The target was a T9SS type A sorting domain-containing protein from Flavobacteriaceae.

Target sequence: CLGTVTSATYTFTTEMDPSLSTEEFESNNSISHFYNVNTNDLTFKSSSLPFTNVEIYSILGQQVLNNKLSETNETISLSNLTDGIYIAKVSVDGRTEAIKFVKK

Starting minibinder: SPEETNREIIRAAMDITIDLLEENGGKSEELKELYKKLKKAEEKGEGIKEVFKEAEEVLLKFL

Predicted starting complex, target first:
Amino acid sequence: CLGTVTSATYTFTTEMDPSLSTEEFESNNSISHFYNVNTNDLTFKSSSLPFTNVEIYSILGQQVLNNKLSETNETISLSNLTDGIYIAKVSVDGRTEAIKFVKK
Amino acid sequence: SPEETNREIIRAAMDITIDLLEENGGKSEELKELYKKLKKAEEKGEGIKEVFKEAEEVLLKFL
Repeated sequence: CLGTVTSATYTFTTEMDPSLSTEEFESNNSISHFYNVNTNDLTFKSSSLPFTNVEIYSILGQQVLNNKLSETNETISLSNLTDGIYIAKVSVDGRTEAIKFVKK
Repeated sequence: SPEETNREIIRAAMDITIDLLEENGGKSEELKELYKKLKKAEEKGEGIKEVFKEAEEVLLKFL
């Protein structure tokens, strides 16, 4: 890093007004992933909301996979992908998270 | 949208480049130049296909 920390040190750590948090607080859903190099599987886990879709792109920008999802724990086989750098876009509750991984 | 997907690929490539620079002690000029090109492409929305190809070539050397 080149010291790119954009300081937002004007934090509101104590201003978490309960009334503000009840008005339009987004889901506190968290997403994790794990790539198993031995099985060539990519697993996604969501803490509460189910996934709805995953799209995988090569680093060259070509979509190589697009699957409908429905559960909070989903595993995708990468056996049909060539080795390389990929970006998975997982969708949860109308939002998309990008996850990078390297297939070997 | 295709534009949003392109930005996400660029950001992922930038993240990988930073990780590799940190592992390399910040010494690879090739990685530094790639990062600059990725950042410029993200900001301008230009040269996307070219930077994707360069990112693939450069990053795979280190992975």

All structures and effects described here came from computational prediction, not measurement, and real binding may differ.

## Round 1: E22V

Given E22V, the variant was expected to equal the parent sequence (the best design so far, here the starting one) in binding the target. Neither glutamate nor valine made a lasting target contact from this helix 1 position, which probably explains the indifference. The replacement was not kept.

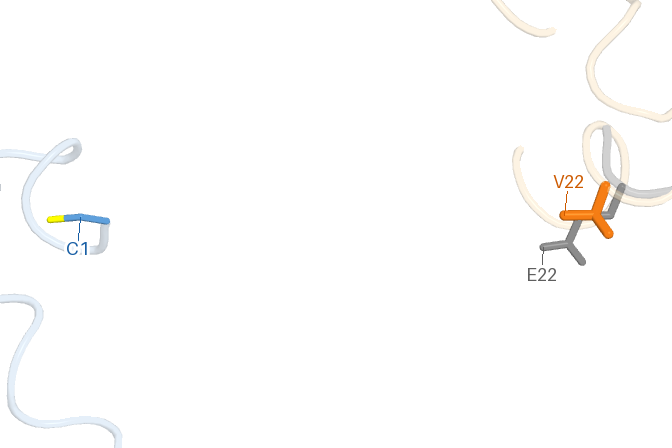
E22V with target C1, showing the old side chain in gray, the new one in orange and the target in blue. The close-ups each come from a single predicted structure, whose polar contacts are dashed; the discussion ignores those that don't recur across predictions.

## Round 2: E56K

The E56K variant was predicted to bind about as well as the parent sequence and was set aside. In helix 3, lysine rested against target I59 and L60 just as glutamate had. Both neighbors are nonpolar, so the sign of the charge seemed to matter little.

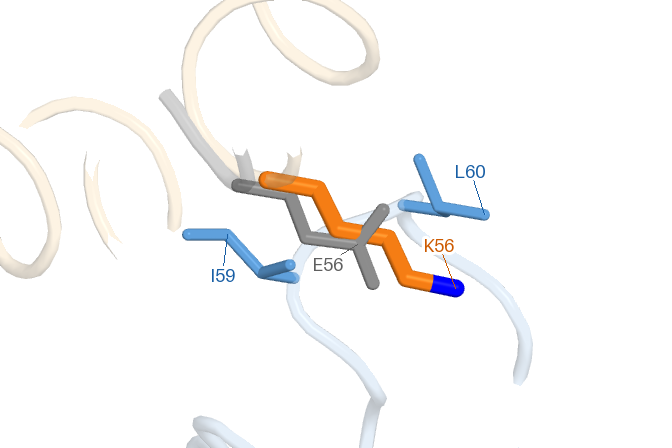
E56K with target I59 and L60.

## Round 3: E56D

The binder with E56D was modelled as a comparable hit to the parent sequence. The shorter aspartate still reached target I59 and L60, while the binder's own L60 lost contact with target I85 at no evident cost. E56 stayed.

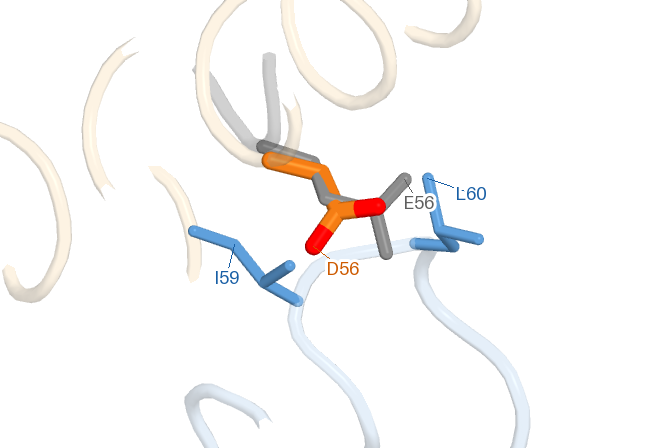
E56D with target I59 and L60.

## Round 4: L63E

With L63E, the variant was expected to fall far short of the parent sequence. The binder's terminal leucine had lain against target I85 and made a backbone hydrogen bond to target K104. Glutamate gave up both and touched target V102 instead. Farther away, binder T5 lost its hydrogen bond to target K89, and binder I9 lost contact with target I87. A charged side chain was probably a poor substitute for a hydrophobic anchor.

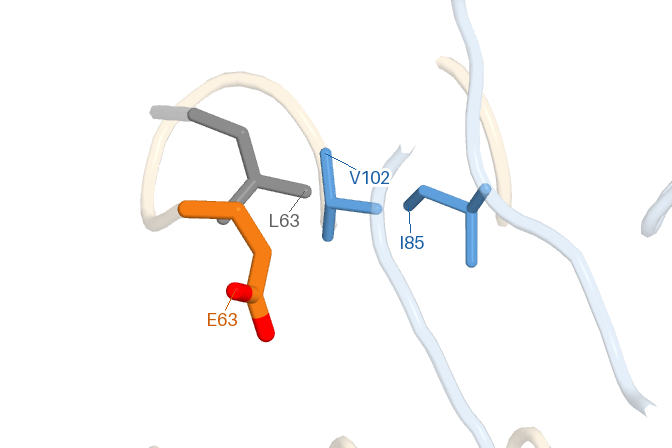
L63E with target I85 and V102.

## Round 5: E8I

The E8I variant was predicted to bind better and became the parent sequence. In helix 1, glutamate had touched target K89 and A98 and formed a salt bridge with K89. Isoleucine kept only the packing against K89, and binder T5's hydrogen bond to that lysine also disappeared. These losses alone do not explain the gain, though a nonpolar side chain may have suited the lysine's hydrocarbon stem better.

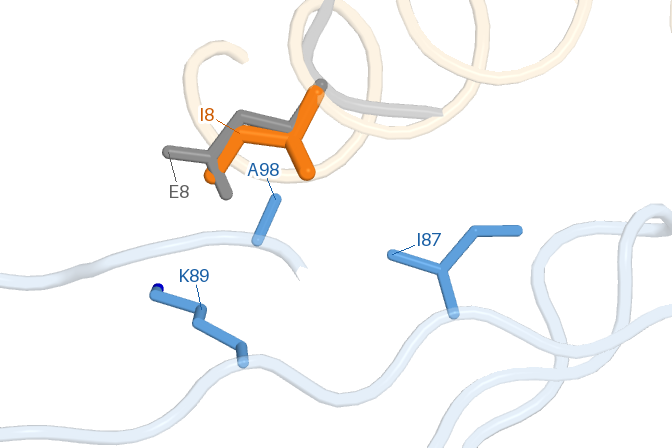
E8I with target I87, K89 and A98, the old binder overlaid on the new pose.

## Round 6: I9W

The binder with I9W was computed to be a far weaker hit than the parent sequence. This helix 1 isoleucine had nestled among target Y57, I59, G61 and I87, whereas the tryptophan variant could not be placed reliably on the target. The indole ring was probably too bulky for that space.

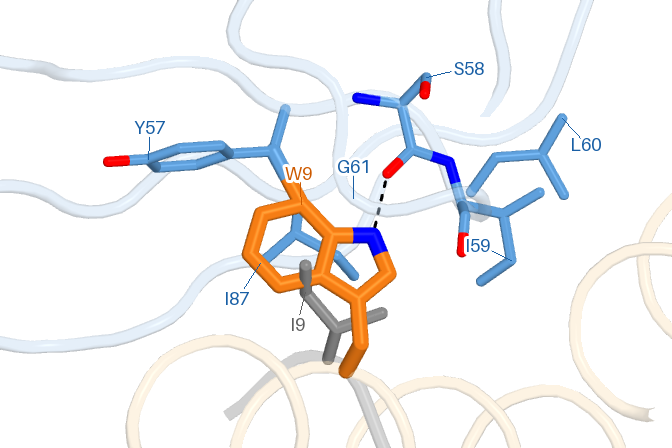
I9W with target Y57, S58, I59, L60, G61 and I87.

## Round 7: D19Y

Given D19Y, the variant was expected to match the parent sequence in binding. The helix 1 aspartate had only grazed target K100. In the new pose, tyrosine lay against target F12, outside the usual site. That contact brought no apparent advantage, and D19 was retained.

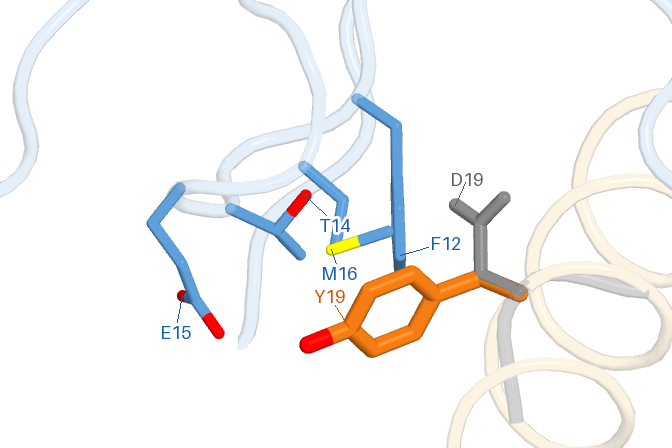
D19Y with target F12, T14, E15 and M16, the old binder overlaid on the new pose.

## Round 8: F52Y

The F52Y variant was predicted to bind far worse than the parent sequence. In helix 3, phenylalanine had covered target loop residues L60 and G61. Tyrosine kept those contacts and added target I59, while binder L60 gained target G84. The extra contacts do not account for the drop, but the hydroxyl may have been costly to bury against a nonpolar loop.

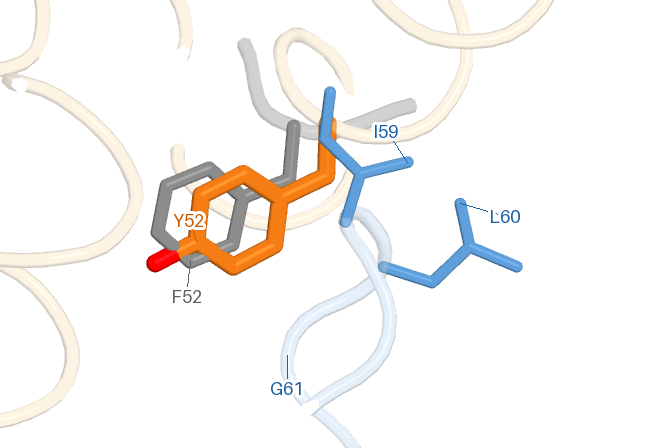
F52Y with target I59, L60 and G61.

## Round 9: I8R

The binder with I8R was modelled as a much weaker hit than the parent sequence. Arginine lay along target K89, as isoleucine had, and added a hydrogen bond to target T96. It also brought a positive charge close to that lysine, and the repulsion probably outweighed the new bond.

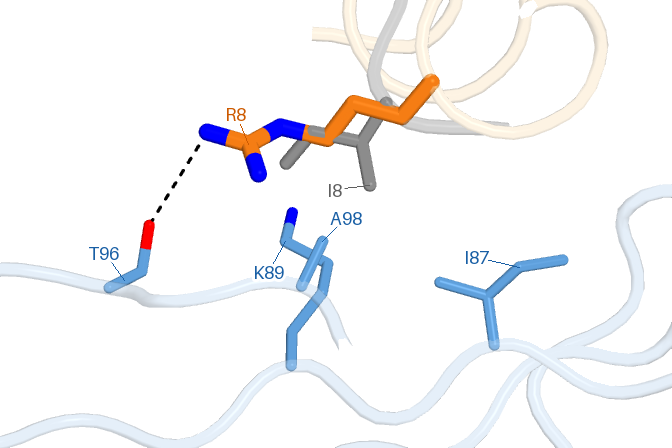
I8R with target I87, K89, T96 and A98.

## Round 10: F52H

With F52H, expected binding fell far below that of the parent sequence. Histidine held on to target L60 but lost phenylalanine's contact with target G61. The smaller, more polar ring likely covered this loop less well.

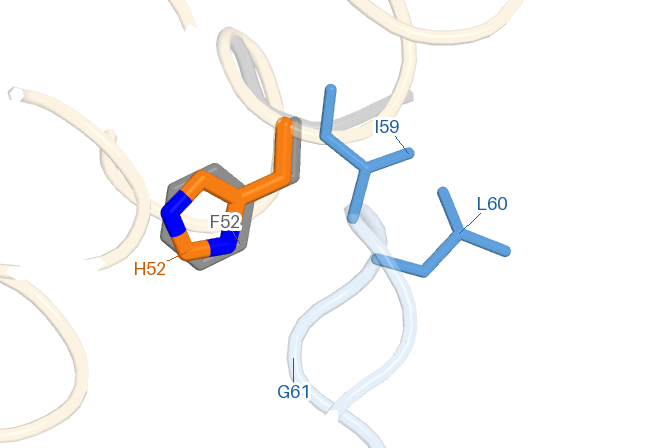
F52H with target I59, L60 and G61.

## Round 11: I16D

The I16D variant was predicted to bind much worse than the parent sequence. The helix 1 isoleucine had leaned on target K100, and with aspartate no dependable binding pose emerged. An acid beside a lysine can look attractive, but this position probably needed nonpolar contact with the lysine's stem. Aspartate also tends to destabilize helices.

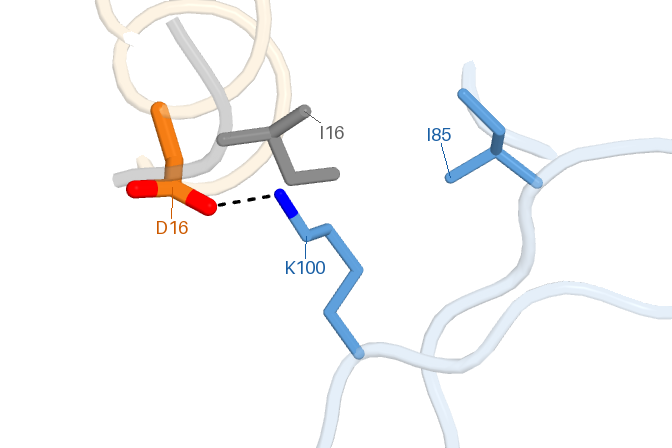
I16D with target I85 and K100.

## Round 12: F52K

The binder with F52K was computed to be a weaker hit than the parent sequence. Lysine stayed against target L60 and hydrogen-bonded to its backbone, but lost target G61. That bond may explain why the penalty was smaller than with tyrosine or histidine, although it apparently could not make up for the phenyl ring.

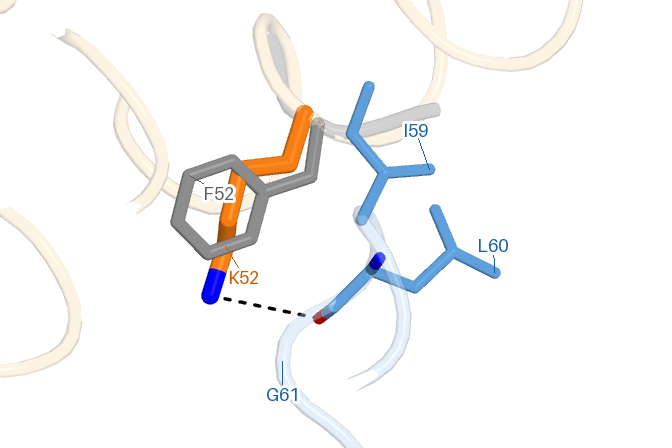
F52K with target I59, L60 and G61.

## Round 13: T5I

Given T5I, the variant was expected to surpass the parent sequence in binding, and the replacement was carried forward alongside E8I. Both side chains met target Y57 from helix 1, although binder I9 now lost its contact with that ring. Threonine's hydrogen bond to target K89 had already gone in round 5, so isoleucine plausibly offered Y57 a more hydrophobic partner at little cost.

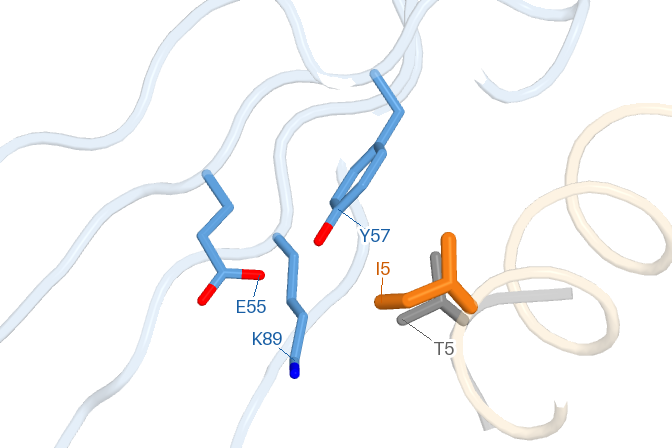
T5I with target E55, Y57 and K89.

## Round 14: E56L

The E56L variant was predicted to bind worse than the new parent sequence. Leucine kept glutamate's contacts with target I59 and L60 and added target I85, so the contacts leave the result unexplained. Since lysine and aspartate had been tolerated, this position may prefer a polar tip that can face water.

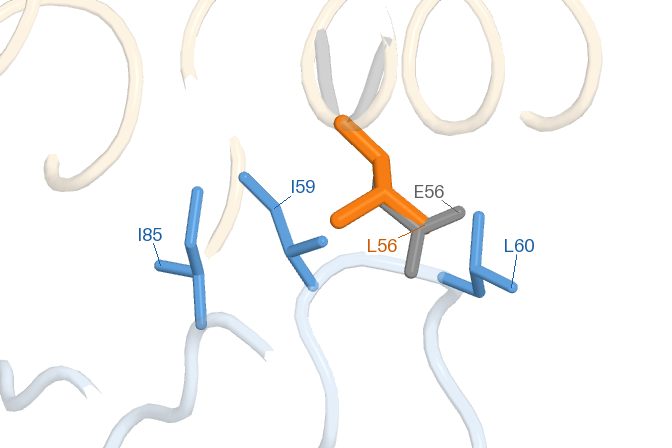
E56L with target I59, L60 and I85, the old binder overlaid on the new pose.

## Round 15: I16M

The binder with I16M was modelled as a hit on a par with the parent sequence and was not adopted. Methionine preserved the contact with target K100 and also reached target I85. Taken with I16D, this suggested that nonpolar character mattered more here than exact shape.

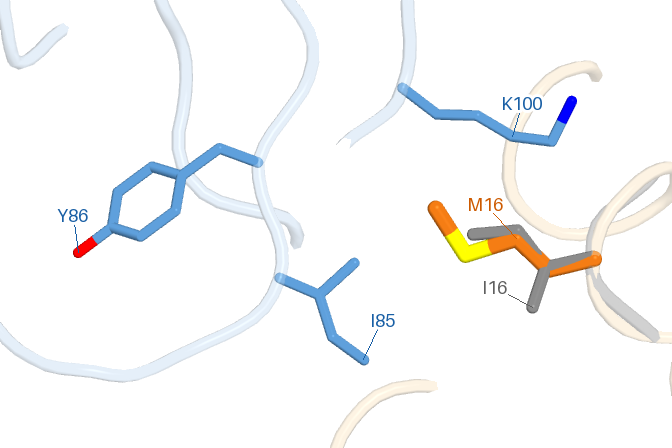
I16M with target I85, Y86 and K100.

## Round 16: F52K

With F52K, now tried on the sequence carrying T5I, the variant was expected to fall short of the parent sequence. Lysine again touched target L60 and bonded to its backbone while giving up target G61. This time binder I9 also lost target G61 and I87, suggesting that a change in helix 3 could affect how helix 1 sat.

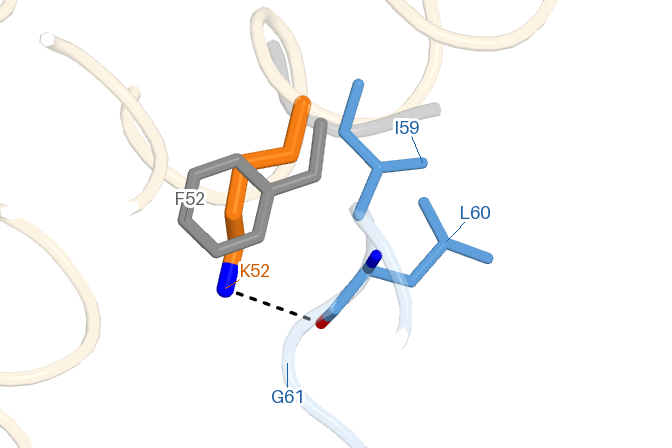
F52K in the T5I background, with target I59, L60 and G61.

## The resulting design

The best design carried T5I and E8I and was predicted to bind better than the start. Its interface was modelled with confidence and included a salt bridge from binder E4 to target K89.

Final sequence: SPEEINRIIIRAAMDITIDLLEENGGKSEELKELYKKLKKAEEKGEGIKEVFKEAEEVLLKFL

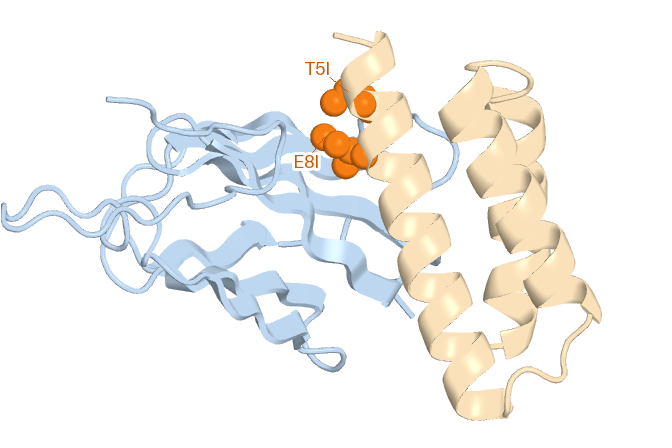
The final complex, with the target pale blue, the binder pale orange and the side chains changed by T5I and E8I as orange spheres.

## What this target wants

The predictions favored a mostly hydrophobic face built from binder helices 1 and 3. On helix 1, that meant isoleucine at position 5 against target Y57, at 8 along target K89, and at 9 among target I59, G61 and I87. Binder A12, D15 and I16 lay against target K100, with either isoleucine or methionine suiting position 16.

On helix 3, they favored phenylalanine at 52 over target L60 and G61, and a charged residue of either sign at 56. Binder leucines 59, 60 and 63 gathered around target I85, though only the terminal L63 was tested.

The models argued against tryptophan at binder position 9, arginine at 8, aspartate at 16, glutamate at 63, leucine at 56 and polar groups at 52. Added contacts or hydrogen bonds were, on their own, a poor guide to predicted binding.